The starting design is a 92-residue minibinder modelled against a cyclic-phosphate processing receiver domain-containing protein from Bacillaceae. All structures and effects described here come from a structure prediction model rather than from measurement, and real binding may differ.

Target sequence: MEKISVFLDDIREAPDGYVLAETMDECLNLLKNFEIEHLSLDHDLLNNTRNGTMLVEIMVSEKLFANRITIHSANSVRLRECTIP

Starting binder sequence: MKKAKFKLKAKNGLTPSELREAFDILKSELKKSTSFEFELFDFEIVYDEDDKTIYVTIKNKKLTNETAFELFLAFAKLFDGNETLEMSIEID

The predicted pose of the binder on its target:
């Protein structure tokens, strides 16, 4: 089965070699259909500080795994939003 | 043998007081979060000052992906809201 890496972010473009998921539902669909080498996500995705942890909770309950998971500092995404207004 | 490596990277580094607190919190969570005997785990917690990262390594034949991810989740919740902390897990 083909391994992919996923970048979960609602604002930023995915790095080279990563498939972009803009929502948790898109990310979960990829987790169900592919083997995941690296899942990279924003700590404070979309609304509150628990969104990254909610994804991992769902992954455990549905037995969906990745070889590596990185939760980035929320500041990389939220700082960009704060500096634009 | 199942192995999990956790990385907790602090962009600005950690003081000795912060390191002691972080180590105590991580040890306490390791004892609380597993459904099996924690003292049977081989684990190591070290801080690398050069890359400003706390490494937690767990090696145990009873370690499952579920347990490793549950621990990662618990660590993420404990350090939630720390704007300079980046966290990752790697499973072997």
């Amino acid at each position: 089965m083909e391994k992919i890496s996923v970048f979960l972010d609602d604002i930023r473009e995915a790095p080279d070699g990563y498939v972009l998921a803009e929502t948790m539902d898109e990310c979960l669909n990829l987790l169900k259909n592919f083997e995941i080498e690296h899942l990279s996500l924003d700590h404070d995705l979309l609304n509150n500080t628990r969104n990254g942890t909610m994804l991992v909770e769902i992954m455990v309950s549905e037995k969906l795994f990745a070889n590596r998971i990185t939760i980035h500092s929320a500041n990389s995404v939220r700082l960009r939003e704060c500096t634009i207004p | 043998m199942k192995k999990a490596k956790f990385k907790l990277k602090a962009k600005n580094g950690l003081t000795p007081s912060e390191l002691r607190e972080a180590f105590d919190i991580l040890k306490s969570e390791l004892k609380k979060s597993t459904s099996f005997e924690f003292e049977l785990f081989d684990f190591e917690i070290v801080y690398d000052e050069d890359d400003k990262t706390i490494y937690v390594t767990i090696k145990n034949k009873k370690l499952t992906n579920e347990t490793a991810f549950e621990l990662f989740l618990a660590f993420a919740k404990l350090f939630d809201g720390n704007e300079t902390l980046e966290m990752s897990i790697e499973i072997d």

The binder sits on the target through two elements. Its fourth strand runs along the edge of a target strand, with binder Met87, Ile89 and Ile91 forming backbone hydrogen bonds to target Ile71, Ile69 and Asn67. Its second helix covers the largely hydrophobic surface between that strand and a target helix. Binder Phe69 lies against target Met59, Phe65, Ala66 and Ile69, binder Phe72 against Ile69 and Ile71, and binder Leu73 against Thr53, Val56 and Glu57. Binder Lys77 adds a salt bridge to Glu57.

Each candidate carries one or two binder substitutions and is compared with the current lead, the best design up to that point.

## Candidate 1: position 88

Changing serine 88 to threonine, in the fourth strand, is predicted to impair binding. Serine rests against target Thr70, and threonine hydrogen-bonds to it. A backbone bond also forms between binder Leu85 and target Ser73. However, binder Glu83 and Glu86 lose their hydrogen bonds to target Ser73 and His72, and binder Phe69 leaves target Ala66. These losses may outweigh the local gain.

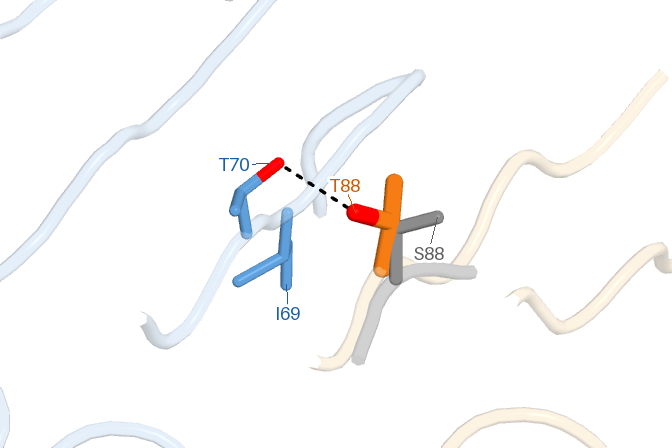
Serine 88 to threonine near target Ile69 and Thr70, with the old side chain in gray, the new one in orange and target residues in blue. The close-ups each come from a single predicted structure, whose polar contacts are dashed; the description keeps to bonds found in a majority of the models.

## Candidate 2: positions 66 and 72

With glutamate 66 to leucine and phenylalanine 72 to leucine, both in the second helix, the candidate underperforms in silico. Glu66 lies against target Phe65, whereas leucine only grazes it, Val60 and Lys63. Leu72 keeps target Ile69 but trades Ile71 for Val56. Binder Ser88 gains a backbone bond to Ile69, and binder Glu70 loses target Val60. Looser packing is a plausible cause, but neither substitution is isolated.

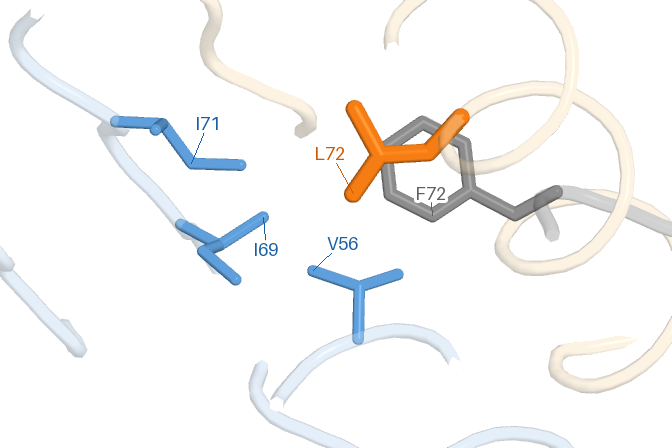
Phenylalanine 72 to leucine, with target Val56, Ile69 and Ile71.

## Candidate 3: positions 85 and 91

Leucine 85 to alanine and isoleucine 91 to leucine, at opposite ends of the fourth strand, are together predicted to improve binding. Leu85 hardly reaches target Ser73, while Ala85 forms a backbone hydrogen bond with it, replacing the bond from binder Glu83. Position 91 keeps its backbone bond to target Asn67. Binder Glu70 and Lys77 lose their packing against target Val60 and Thr53.

Longer strand pairing may explain the gain, although candidate 1 forms the same bond without an overall benefit, and credit cannot be divided between the substitutions. Both are carried into the new lead.

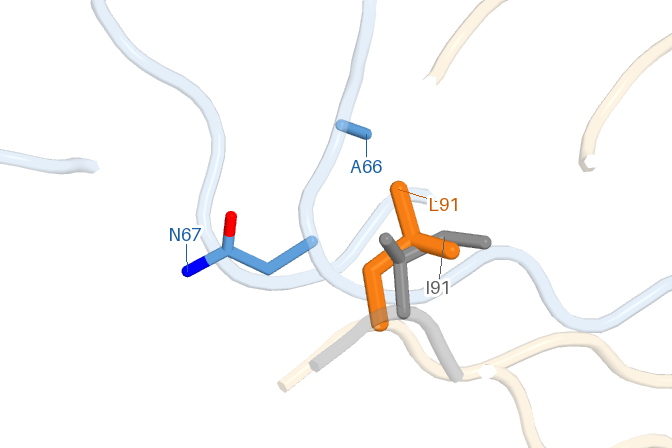
Isoleucine 91 to leucine, beside target Ala66 and Asn67.

## Candidate 4: position 76

Substituting alanine 76 to proline in the second helix is computed to be unfavorable. Alanine just brushes target Thr53, and proline makes no consistent contact. The binder shifts, and its Lys77 loses the salt bridge to target Glu57. Proline lacks the amide hydrogen needed for helical hydrogen bonding, so it probably distorts this helix.

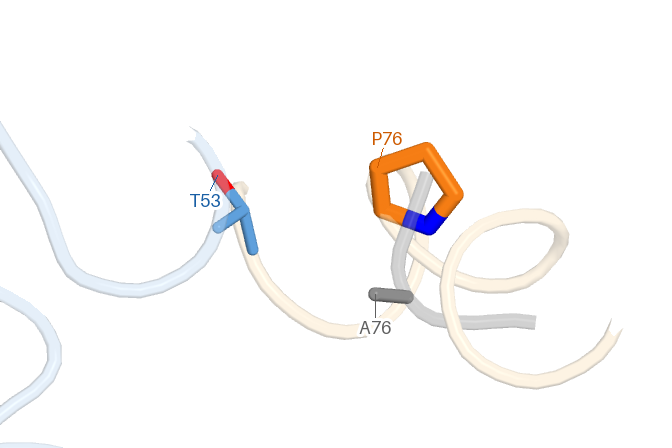
Alanine 76 to proline, near target Thr53.

## Candidate 5: position 69

Phenylalanine 69 to alanine is predicted to impair binding severely. In the current lead, this ring projects from the second helix onto target Met59, Val60, Phe65, Ala66 and Ile69. With alanine, the model cannot place the binder reliably. A methyl group covers little of such a broad hydrophobic patch, which suggests that the ring anchors the complex.

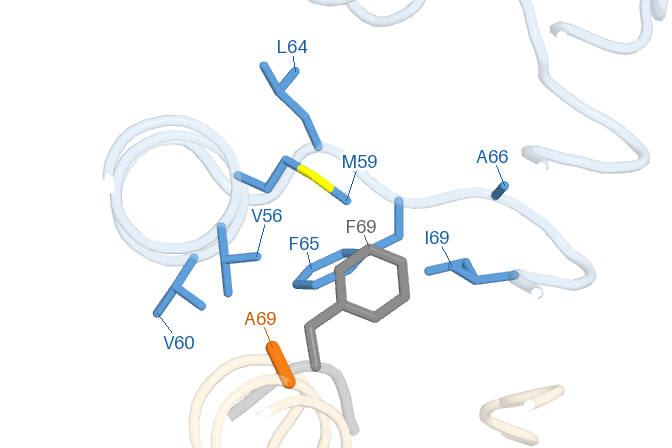
Phenylalanine 69 to alanine, among target Val56, Met59, Val60, Phe65, Ala66 and Ile69.

## Candidate 6: positions 69 and 90

Combining phenylalanine 69 to alanine with glutamate 90 to aspartate is computed to be strongly unfavorable. In the lead, Phe69 covers the hydrophobic patch and Glu90, on the fourth strand, lies against target Arg68. The candidate has no dependable docking position. Removing the ring alone has the same effect, so we learn little about the shorter acid.

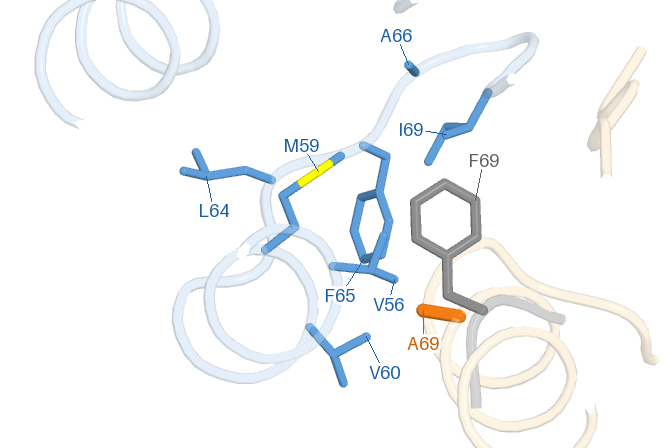
Phenylalanine 69 to alanine, with the variant overlaid on the earlier design's pose near target Met59, Val60, Phe65, Ala66 and Ile69.

## Candidate 7: position 72

The candidate with phenylalanine 72 to valine underperforms by a wide margin in silico. The lead's ring bridges target Val56 on the helix and Ile69 and Ile71 on the strand. With valine, the binder's placement becomes uncertain. Valine is shorter and less suited to helices, so hydrophobicity alone seems insufficient. The intermediate-sized leucine of candidate 2 is consistent with a need for reach.

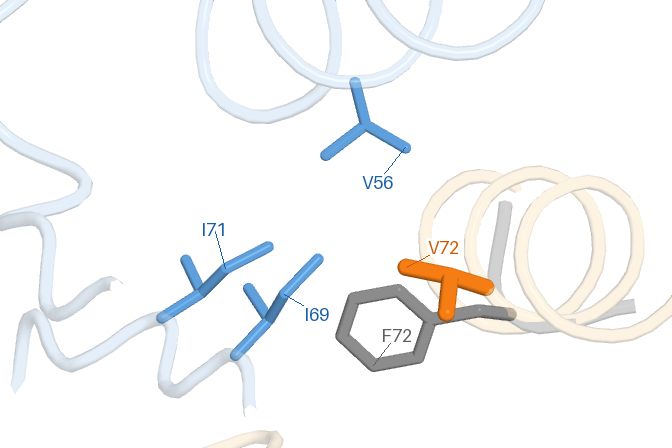
Phenylalanine 72 to valine, facing target Val56, Ile69 and Ile71.

## Candidate 8: position 89

Isoleucine 89 to valine, in the fourth strand, is computed to be roughly neutral. Both residues pack against target Ile69 and form a backbone hydrogen bond with it, so the extra carbon of isoleucine appears dispensable. Binder Glu66 gains a salt bridge to target Lys63 and binder Glu70 regains target Val60, without a clear benefit. The lead is unchanged.

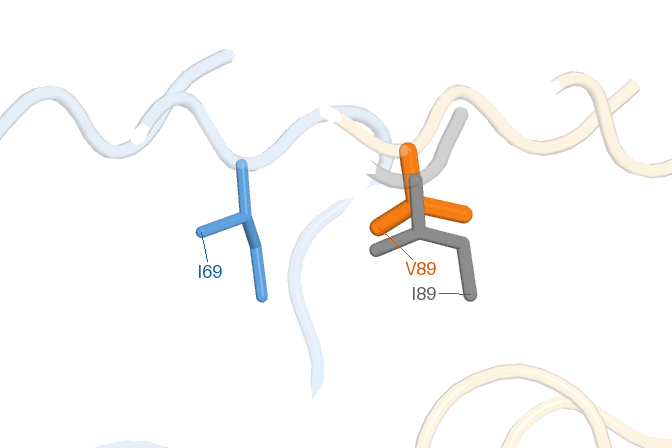
Isoleucine 89 to valine, next to target Ile69.

## Candidate 9: positions 65 and 87

Asparagine 65 to valine together with methionine 87 to glycine is predicted to impair binding greatly. In the lead, Asn65 of the second helix touches target Phe65, and Met87 pairs its backbone with target Ile71. The model finds no convincing arrangement for the candidate. Glycine can still form backbone bonds, but its flexibility and missing side chain may destabilize the strand. The valine could also contribute.

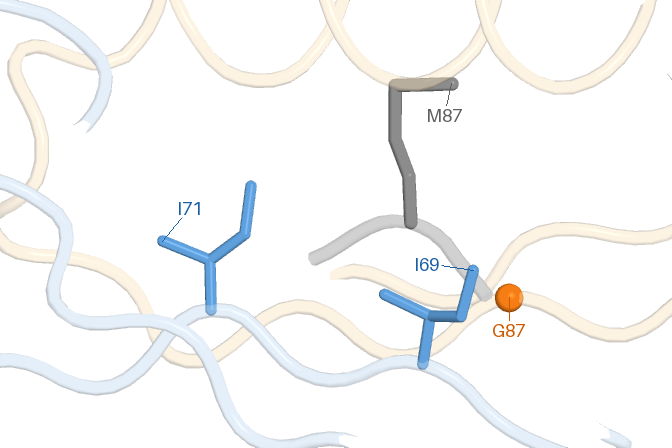
Methionine 87 to glycine, with target Ile69 and Ile71.

## Candidate 10: position 89

With isoleucine 89 to leucine, the candidate outperforms the current lead in silico. The backbone bond to target Ile69 remains, but the side chain no longer packs against it, while binder Lys77 regains target Thr53. These contacts do not readily explain the gain. Isoleucine and valine both branch next to the backbone, and leucine, branching farther out, may let the binder settle differently. Leu89 is carried forward.

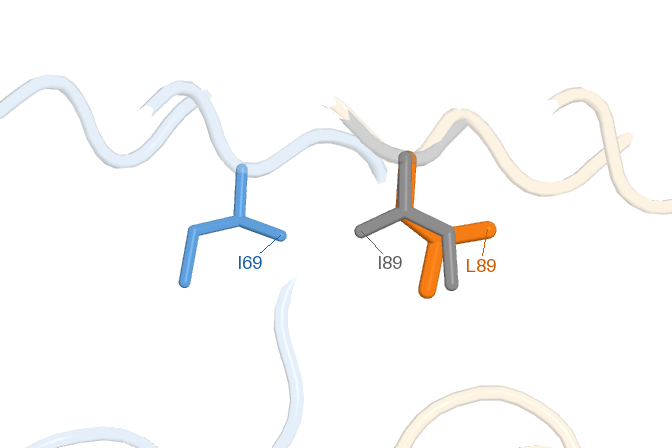
Isoleucine 89 to leucine, next to target Ile69.

## Candidate 11: position 73

Predicted binding is essentially unchanged by leucine 73 to lysine, in the second helix. Both side chains rest on target Val56 and Glu57, and no salt bridge forms. Lysine's hydrocarbon stem can probably stand in for leucine here. The lead keeps Leu73.

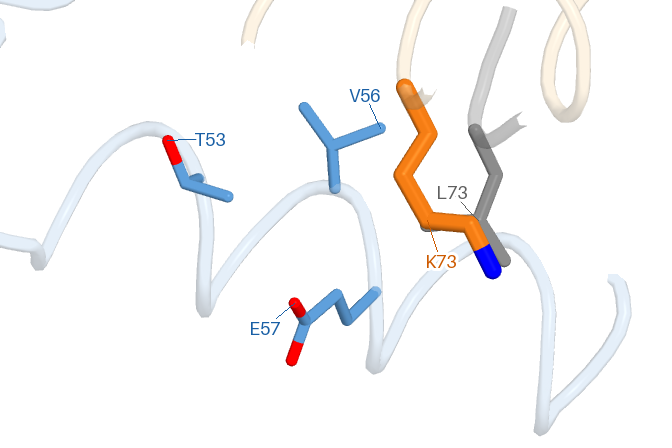
Leucine 73 to lysine, alongside target Thr53, Val56 and Glu57.

## Candidate 12: position 76

Alanine 76 to leucine is computed to be favorable. Where alanine only skims target Thr53, leucine reaches Val56 and Ile71, which binder Phe72 also contacts from one helical turn away. Leucine appears to fill vacant hydrophobic space, and unlike proline it suits a helix. This candidate becomes the lead.

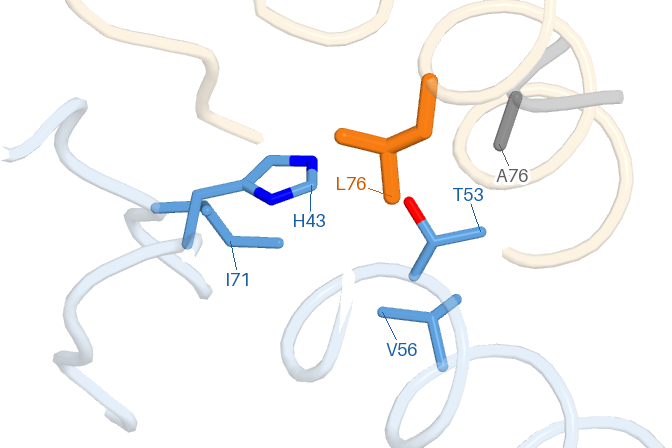
Alanine 76 to leucine, surrounded by target His43, Thr53, Val56 and Ile71.

## Candidate 13: position 11

Lysine 11 to arginine, in a binder loop, performs about as well as the lead in silico. Lysine makes marginal contact with target Ser73 and Asn75, while arginine hydrogen-bonds to the Ser73 backbone. A bond at the rim probably gains little over bonding to water. The substitution is not kept.

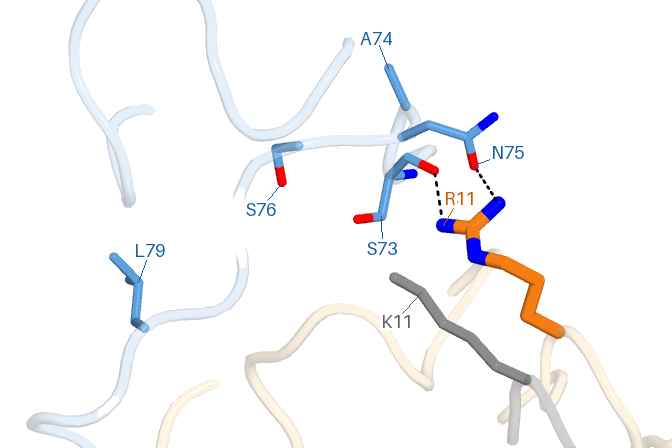
Lysine 11 to arginine, near target Ser73, Ala74, Asn75, Ser76 and Leu79.

## Candidate 14: position 69

Phenylalanine 69 to tyrosine has little predicted effect on binding. The ring still covers target Met59, Phe65 and Ile69, and packing against Ala66 gives way to a hydrogen bond with its backbone. Set beside the alanine result, this suggests that the ring matters and the hydroxyl is merely accommodated. Phe69 stays.

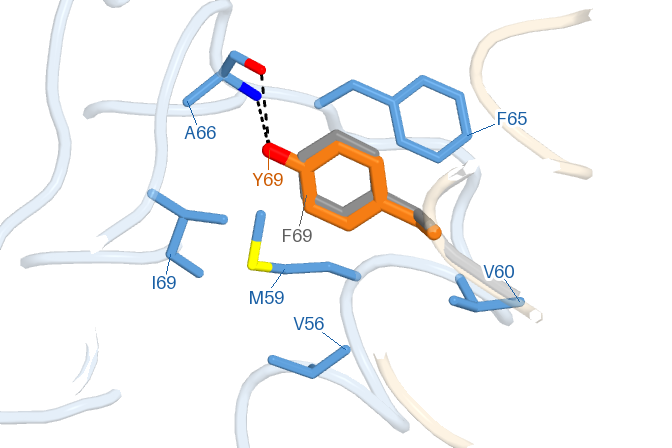
Phenylalanine 69 to tyrosine, among target Val56, Met59, Val60, Phe65, Ala66 and Ile69.

## Candidate 15: positions 66 and 69

Glutamate 66 to lysine with phenylalanine 69 to tyrosine is computed to make little difference. Tyr69 behaves as it does alone. Lys66 gives up the salt bridge that glutamate makes to target Lys63 in the current lead, and lies against Val60, Lys63 and Phe65. Binder Glu70 also touches Val60 again. Since the charge can be reversed, the salt bridge seems nonessential. Neither substitution is retained.

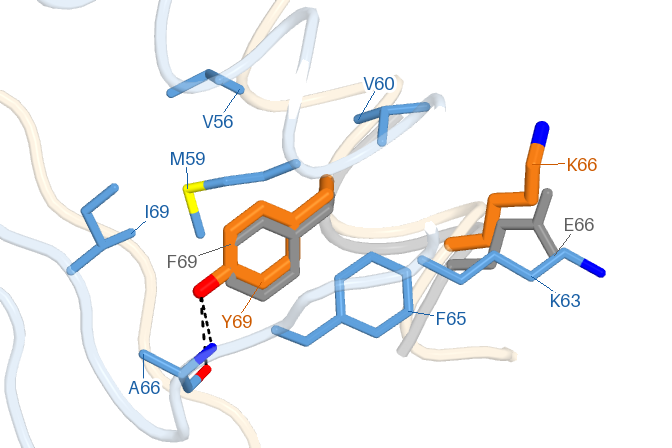
Glutamate 66 to lysine and phenylalanine 69 to tyrosine, with target Met59, Val60, Lys63, Phe65, Ala66 and Ile69.

## Candidate 16: position 77

Lysine 77 to arginine, in the second helix, ties approximately with the lead in silico. Arginine preserves the packing and salt bridge with target Glu57 but loses Thr53. Either positive side chain appears to serve, and the lead keeps lysine.

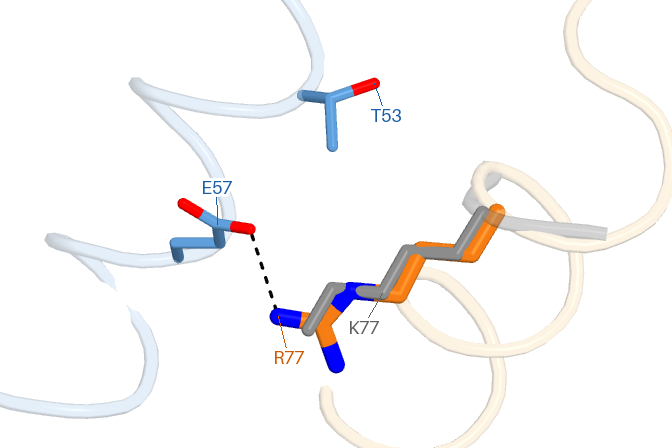
Lysine 77 to arginine, with target Thr53 and Glu57.

## The resulting design

The best design is candidate 12, which carries alanine 76 to leucine, leucine 85 to alanine, isoleucine 89 to leucine and isoleucine 91 to leucine. It far outperforms the start in silico, and its interface is predicted with confidence. Binder Asp80, initially against target His43, now forms a salt bridge with target Arg50.

Final binder sequence: MKKAKFKLKAKNGLTPSELREAFDILKSELKKSTSFEFELFDFEIVYDEDDKTIYVTIKNKKLTNETAFELFLAFLKLFDGNETAEMSLELD

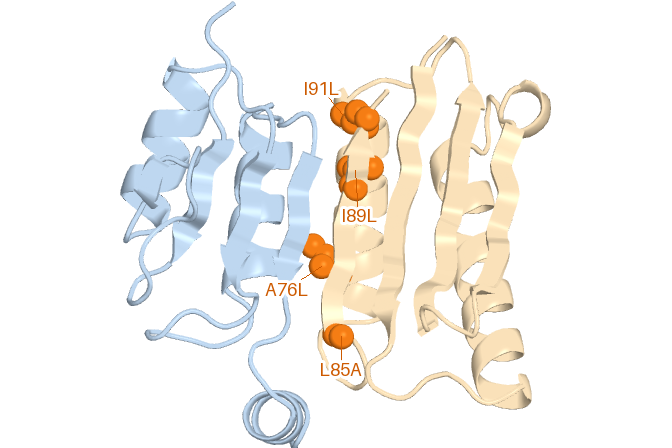
The final complex, with the target in pale blue, the binder in pale orange and side chains that differ from the start as orange spheres.

## What this target wants

The predictions favor a helix that presents large hydrophobic side chains to the surface formed by target Val56, Met59, Phe65, Ile69 and Ile71. On the binder, that means phenylalanine or tyrosine at 69, phenylalanine at 72 and leucine at 76. They also favor a strand whose positions 85, 87, 89 and 91 pair with the backbones of target Ser73, Ile71, Ile69 and Asn67. Leucine is preferred at 89, while Ala85 and Leu91 are supported only as a pair.

The margins look more permissive. Binder position 77 can meet target Glu57 with lysine or arginine, and positions 11, 66 and 73 accept the long charged alternatives tried. The predictions argue against shrinking the rings at 69 and 72, proline at 76, threonine at 88, and the combination of valine at 65 with glycine at 87. An added hydrogen bond or salt bridge does not by itself ensure better predicted binding.